Mutating an antibody Fv against Burkholderia Gp65

The starting design is an antibody Fv whose heavy-chain CDR3 and light-chain CDR1 rest mainly on strands of the target, Burkholderia Gp65. Its heavy-chain CDR2 meets a helix and a nearby loop.

Target: MSEIACIELSSVPEPLRAIAASRVDDVSGDRLVAFTGCPVIGREADHGEIEFSFPRGVDLRESFIDWMLYWGIPFRVFM

Starting design: VH: QVQLVQSGAEVKKPGASVKVSCKASGYTFTGFFMHWVRQAPGQGLEWMGWIFIIFGHTNYAQKVQGRVTMTADTSTSTAYMDLRSLRSDDTAVYYCARGDLFLGLDVWGQGTTVTVSS VL: DIVMTQTPLSLSVTPGQPASISCKSSQSVVYFDTYNLLYWYLQKPGQPPQLLIYEVSYRFSGVPDRFSGSGSGTDFTLKISRVEAEDVGIYYCMQSLELPFTFGQGTKVEIK

Co-folded model of the target and the binder:
């Protein structure tokens, strides 16, 4: 059972939002987002949120947390 | 137009160190990861690690943990891989590769041959 | 570590005939239950690897449509519908779901 990390898109600094890469997945219809320097792909959710599958591996998880902390992006994690 | 150009071949003795450079051009250097992948003669590809250019954060494969340091100089758009305490089984071609979250390792350098012989 | 196992390790093909390469992962490479982070690379003789296929089935820019990828979860296949002389080299699958990134052992494709 994977943990989900969730952020508000509005909490991502405007310069990062402006240059983020995105695409729509052909099968699911999800809008996927890749922020500069973020090591994991985000998925747009309802109400201006971005979801990430929270990494189970320590190395990738720490890199992801460091990205959010460096930019001052608050996040929540659920099961 | 996106290009990674690596430094030239090296011949080293066991116990020495080697530092391979990878100069990037044609894209925003700080916007990507730089990965290092090696290939021993006649063998497959082995991921060594990455550096997260904008922060300088690194992750290394366990097999080389403690012997490798990956760095970047943003002023010259150049990534470096320093491998210490060389052994004969470190003989390989070393590649840098740009990491993209959607495309994977989409641009590769030409490779740098490192030969470790006693 | 996620182990990637390719079969066959060597393949000798008559020009114009199809080729098929299997890649199996020791555990799922699926992100968010949907996105298989599985890639195919070709290393031509004397060259660095080059990206062919990303996310199982998407051809990278400039890759001919005779290359196709399929599969999900732990089982993936690369097919070449009609092998040409320029397709000679070693094919690798790779996963990017977890660190370390891992490659299959490679499949050498030769022309008979």

All structures and outcomes here are computed predictions, untested by experiment. Numbering is sequential along each chain, and residues without a chain label belong to the target. Each round mutates the template, the best design so far, and is judged against it.

1. Heavy-chain F55 lies against W67, Y70 and W71 on the target helix. Good or bad for binding: F to I at position 55? Good, by prediction, and this becomes the template. Isoleucine keeps Y70, while heavy-chain I54 reaches W71 and heavy-chain H57 hydrogen-bonds to D66. A smaller side chain may let its neighbours settle closer.

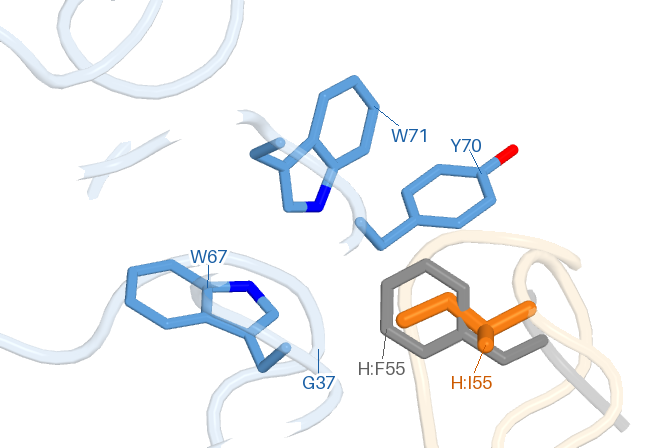
Heavy-chain F to I at position 55, with the old side chain gray, the new orange, and target W67, Y70 and W71 blue. Dashes in these pictures mark polar contacts in a single prediction; the discussion ignores those that don't recur across predictions.

2. Light-chain L99 touches D59 and L60. Should we worry that L to I at position 99 might wreck binding? No, predicted binding is about the same, and the template stays. Isoleucine loses D59 but keeps the hydrophobic contact with L60, which may be enough.

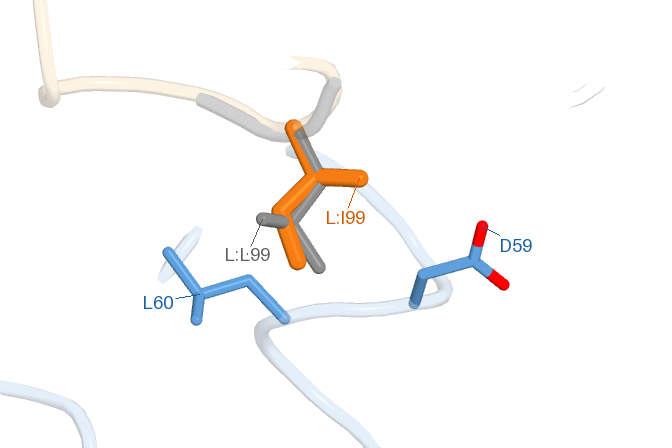
Light-chain L to I at position 99, beside target D59 and L60.

3. Heavy-chain F102 covers a largely hydrophobic strand patch: A21, S22, R23, L32, V33, A34 and I41. Does F to W at position 102 give better affinity than the template has? No, poorer predicted affinity. Tryptophan reaches all but S22, so its larger ring probably just fits less well.

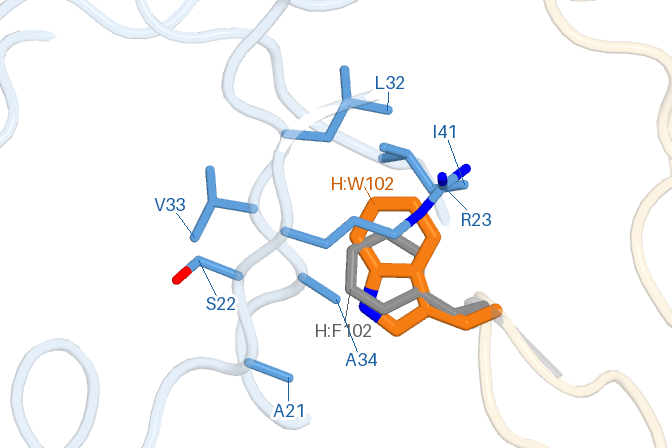
Heavy-chain F to W at position 102, beside target S22, L32 and I41.

4. Light-chain Y31 rests on I41 and S53 and hydrogen-bonds to their backbone. True or false: Y to L at position 31, with F to I at heavy-chain position 102 on the strand patch, would boost affinity? False; modelled affinity goes down. Leucine touches only I41, without hydrogen bonds, and isoleucine loses L32, V33 and I41. Either loss could be responsible.

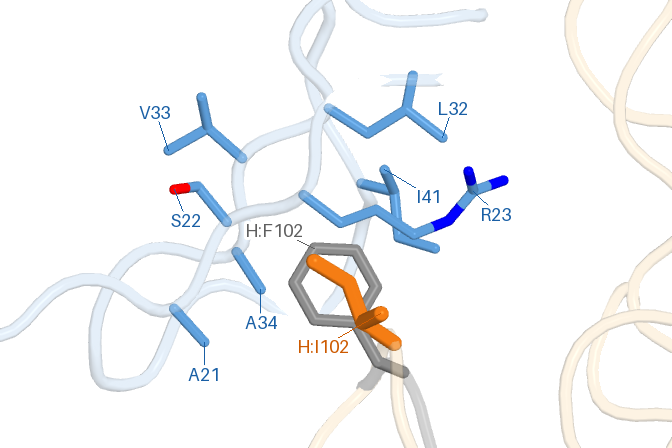
Heavy-chain F to I at position 102, beside target A21, L32 and A34.

5. The patch under heavy-chain F102 includes positively charged R23. Good or bad for binding: F to E at position 102? Bad, with a large predicted loss. Glutamate forms a salt bridge with R23 but abandons the rest of the patch. The charge pair apparently cannot replace broad hydrophobic contact.

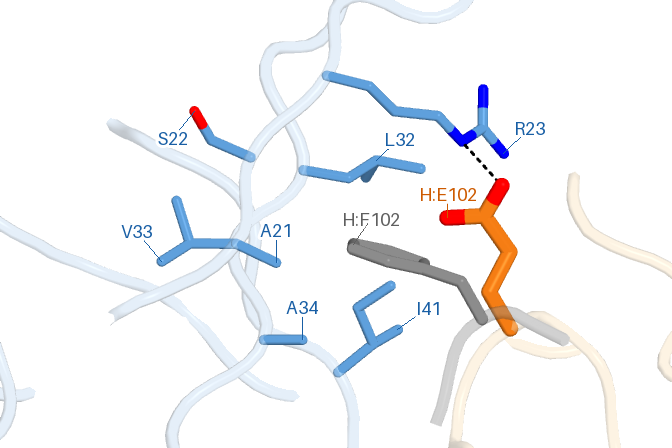
Heavy-chain F to E at position 102, beside target R23, L32 and I41.

6. Light-chain F32 sits against I4, R43, E51, F52 and S53. Is F to L at position 32 a threat to binding? No, it seems to leave computed binding alone, and the template stays. Leucine loses I4 and E51, keeps the others and hydrogen-bonds to R43 through its backbone, perhaps an even trade.

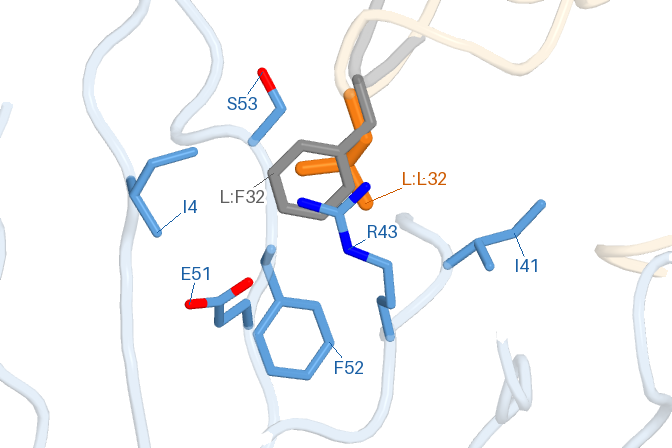
Light-chain F to L at position 32, beside target R43, F52 and S53.

7. The ring of light-chain F32 borders E51, a possible partner for a hydroxyl. Does F to Y at position 32 improve on the template's affinity? No, affinity is predicted to be poorer. Tyrosine keeps the ring's contacts and adds a hydrogen bond to E51, so the contacts do not explain the decline.

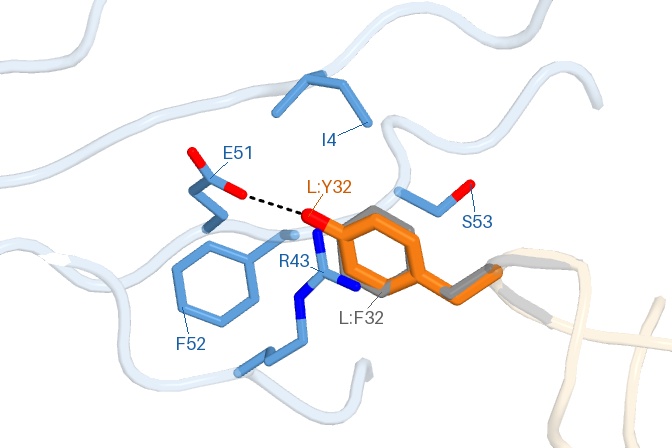
Light-chain F to Y at position 32, beside target I4, R43 and E51.

8. Light-chain Y35 touches D25, D30 and L32 and hydrogen-bonds to S28 and D30, while light-chain E98 has no lasting contact. True or false: Y to I at position 35, with E to D at position 98, would boost affinity? True, predicted affinity goes up, and both enter the template. Isoleucine keeps only L32, and aspartate grazes G57 and L60. Light-chain T34 now hydrogen-bonds to D25 and touches V27, and light-chain E55 no longer sits near the like charge of D25. The loops may be better seated, but neither mutation can be credited alone.

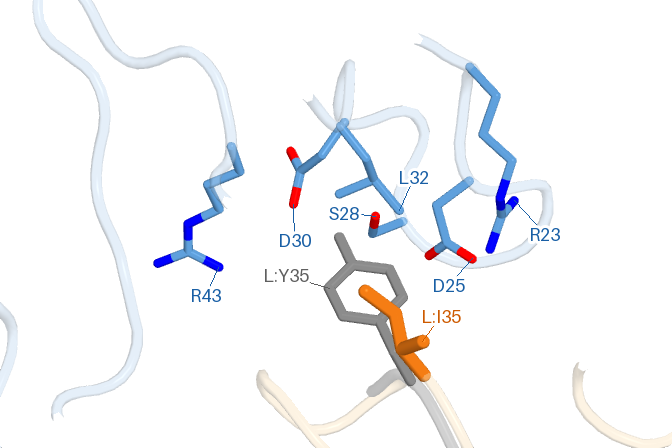
Light-chain Y to I at position 35, beside target D25, S28, D30 and L32.

9. Heavy-chain G31 only brushes T36. Good or bad for binding: G to Y at position 31? Neither, by prediction, so glycine stays. Tyrosine reaches I19, a contact that may be too peripheral to matter.

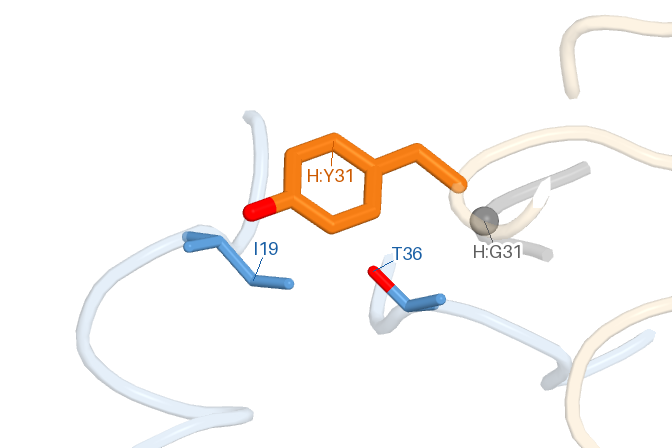
Heavy-chain G to Y at position 31, beside target I19 and T36.

10. Light-chain Y31 still holds I41 and S53 by packing and hydrogen bonding. Should we fear for binding with Y to E at position 31? Yes, binding is predicted to worsen. Glutamate merely touches S53, and losing the hydrogen bonds probably contributes.

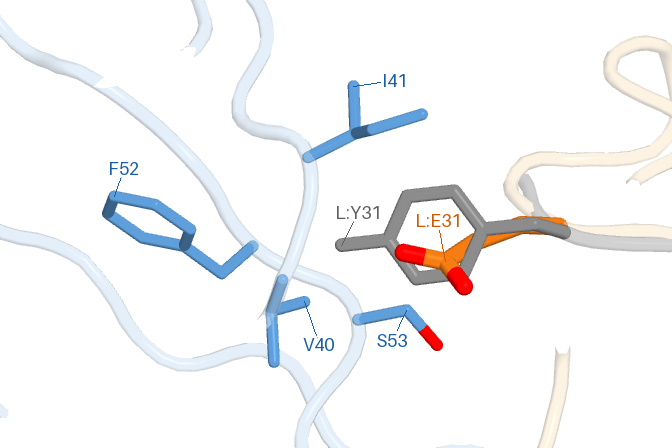
Light-chain Y to E at position 31, beside target I41 and S53.

11. Heavy-chain F102 spans the strand patch, whereas light-chain L97 scarcely reaches L60. Does F to G at position 102, with L to I at position 97, give better affinity than the template has? No, far poorer predicted affinity. Glycine only skims I41, and isoleucine remains marginal at L60. The uncovered patch is the likelier cause, though the mutations are not tested separately.

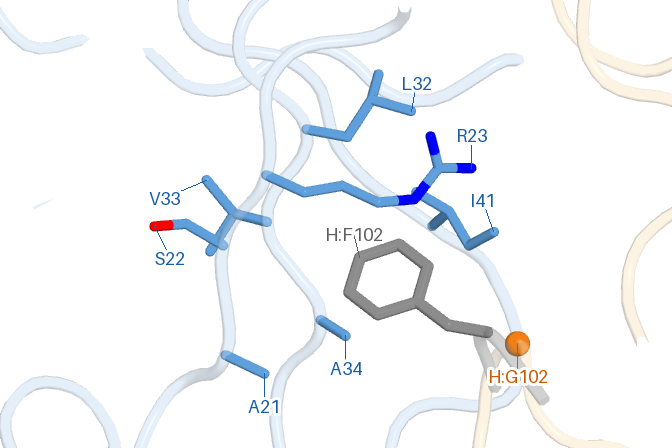
Heavy-chain F to G at position 102, beside target A21, L32 and I41.

12. Light-chain L37 makes only glancing contact with I41. True or false: L to Y at position 37 would boost affinity? False; computed affinity goes down. Tyrosine meets I41 more fully, but heavy-chain F52 loses T36 and heavy-chain H57 stops packing against D66. The added bulk may shift how the Fv sits.

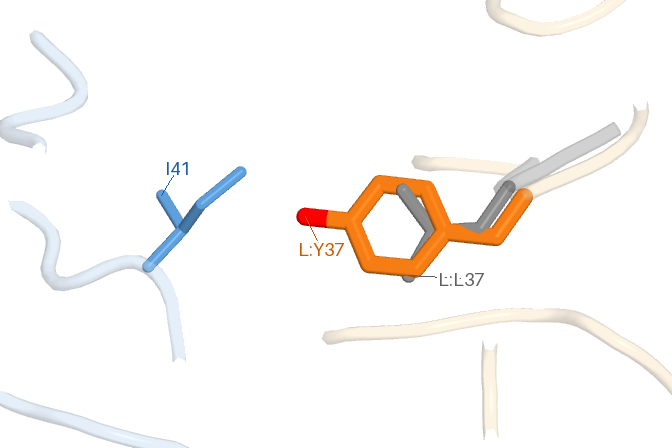
Light-chain L to Y at position 37, beside target I41.

13. Light-chain Y31 engages I41 and S53, and light-chain I35 touches L32. Good or bad for binding: Y to Q at position 31 with I to Y at position 35? Bad, the prediction says. Glutamine touches S53 without hydrogen bonding. The restored tyrosine regains its earlier contacts, while light-chain T34 loses D25 and V27, suggesting these neighbours compete. Either mutation could account for the decline.

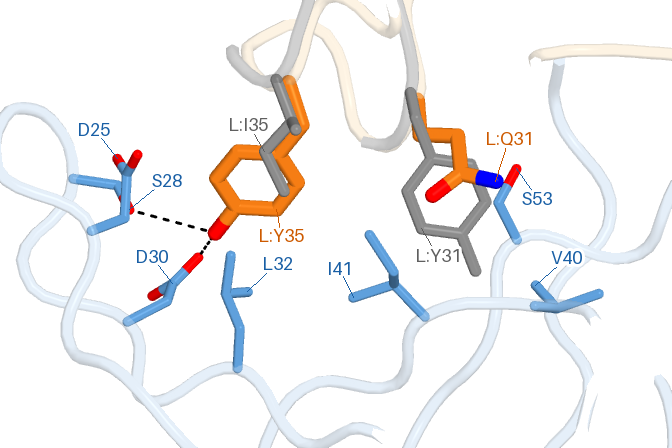
Light-chain I to Y at position 35 and Y to Q at position 31, beside target D25, D30, I41 and S53.

14. In the current template, light-chain F32 contacts R43, E51, F52 and S53. Should we worry that F to Y at position 32 might damage binding here? No, predicted binding holds steady, and the template stays. Tyrosine adds I4 and hydrogen bonds to E51 and, through its backbone, R43. The contrast with round 7 suggests that this mutation's effect depends on the surrounding residues.

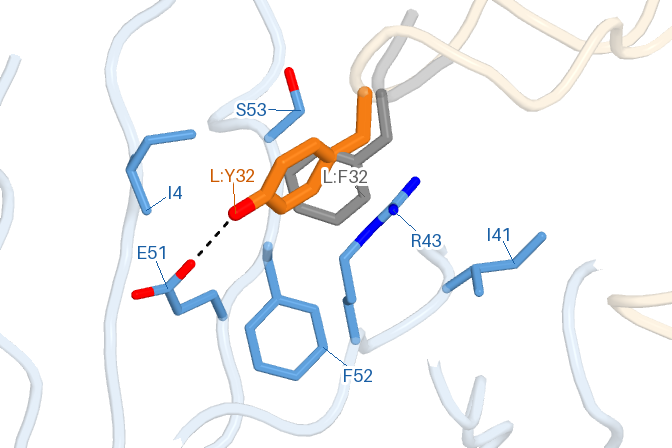
Light-chain F to Y at position 32, beside target I4, R43 and E51.

15. Heavy-chain L101 nestles against A34, P39, V40 and I41. Does L to I at position 101 beat the template's affinity? No, modelled affinity is about equal, so leucine stays. Isoleucine loses I41 but keeps the rest, and its similar size and hydrophobicity seem sufficient.

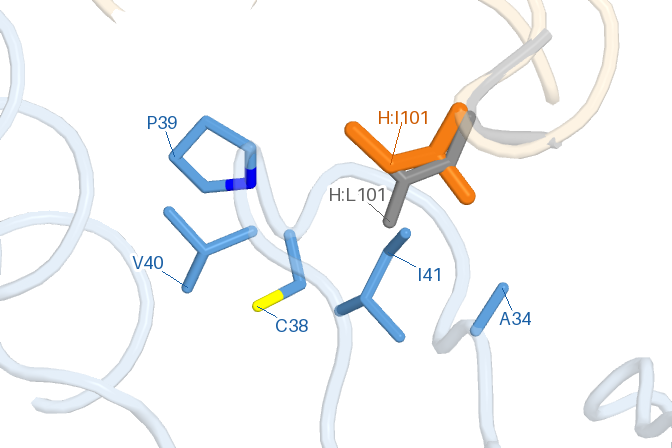
Heavy-chain L to I at position 101, beside target A34, P39, V40 and I41.

16. Light-chain Y31 offers I41 and S53 both a ring and a hydroxyl. True or false: Y to W at position 31 would boost affinity? False; expected affinity goes down. Tryptophan touches V40, I41 and S53 and still hydrogen-bonds to the I41 backbone, but no longer to S53. That lost bond may outweigh the extra packing.

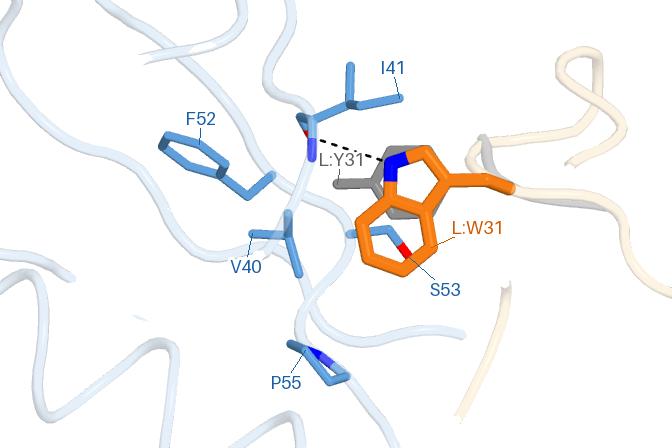
Light-chain Y to W at position 31, beside target V40, I41 and S53.

17. Heavy-chain F52 now leans on T36 and G37 in a target loop. Good or bad for binding: F to N at position 52? Good, by prediction, and it joins the template. Asparagine touches G37 and hydrogen-bonds to its backbone, and heavy-chain I54 picks up T36, although heavy-chain H57 and heavy-chain N59 lose hydrogen bonds to S63. Glycine leaves its backbone accessible, which plausibly suits a small amide better than a nonpolar ring.

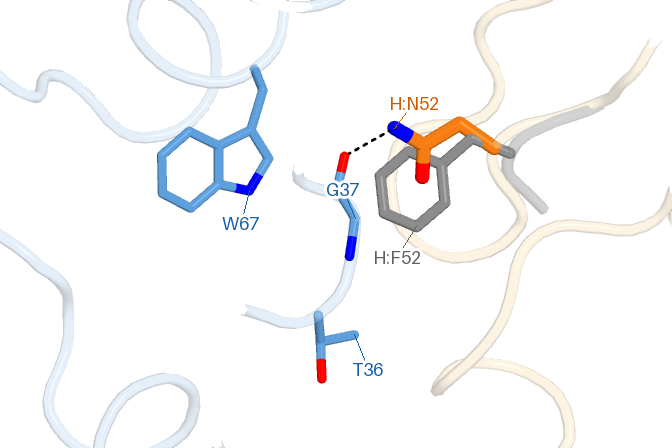
Heavy-chain F to N at position 52, beside target T36, G37 and W67.

18. Light-chain Y31 keeps its hold on I41 and S53 in this template. Should we worry that Y to D at position 31 might wreck binding? No, predicted binding is about unchanged, and tyrosine stays. Aspartate hydrogen-bonds to S53, while light-chain F32 trades I4 and S53 for I41 and G42. The S53 bond, absent with the other replacements, may compensate, as may the neighbour's shift, though the template also differs.

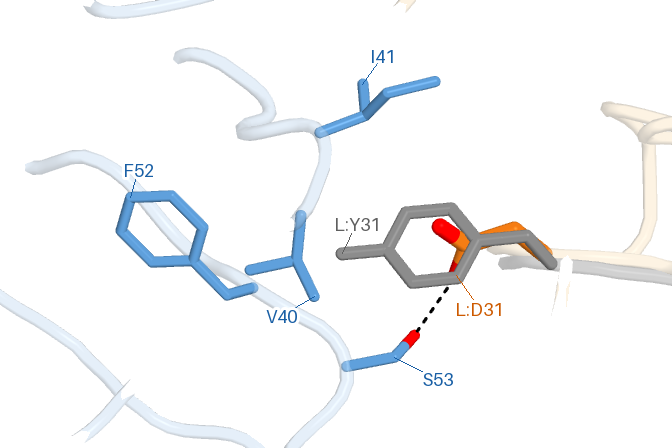
Light-chain Y to D at position 31, beside target I41 and S53.

The best design comes from round 17 and is predicted to bind far better than the start. It carries heavy-chain F to N at position 52 and F to I at position 55, with light-chain Y to I at position 35 and E to D at position 98.

Final design: VH: QVQLVQSGAEVKKPGASVKVSCKASGYTFTGFFMHWVRQAPGQGLEWMGWINIIIGHTNYAQKVQGRVTMTADTSTSTAYMDLRSLRSDDTAVYYCARGDLFLGLDVWGQGTTVTVSS VL: DIVMTQTPLSLSVTPGQPASISCKSSQSVVYFDTINLLYWYLQKPGQPPQLLIYEVSYRFSGVPDRFSGSGSGTDFTLKISRVEAEDVGIYYCMQSLDLPFTFGQGTKVEIK

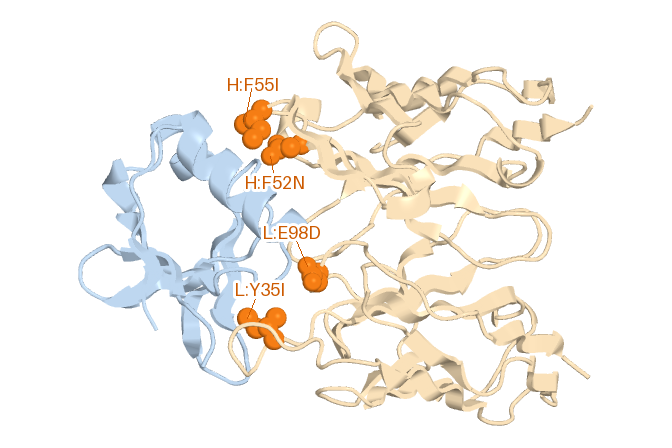
The final complex, with the target pale blue, the binder pale orange and side chains that differ from the start as orange spheres.

Against Gp65, the predictions most clearly favor phenylalanine at heavy-chain position 102, covering the strand patch, with leucine or isoleucine beside it at 101. They prefer asparagine at heavy-chain position 52, facing the G37 backbone, and isoleucine at heavy-chain position 55, facing the helix aromatics, over phenylalanine at either.

On the light chain, they favor a side chain at position 31 that hydrogen-bonds to S53, either tyrosine or, in the final template, aspartate. Light-chain position 32 accepts phenylalanine or leucine, and 99 leucine or isoleucine. Isoleucine at light-chain position 35 is favored together with aspartate at 98.

The predictions argue against shrinking, enlarging or charging heavy-chain F102, and against tyrosine at light-chain position 37. Extra contacts alone are a poor guide: tyrosine at heavy-chain position 31 or light-chain position 32 adds interactions without improving predicted binding.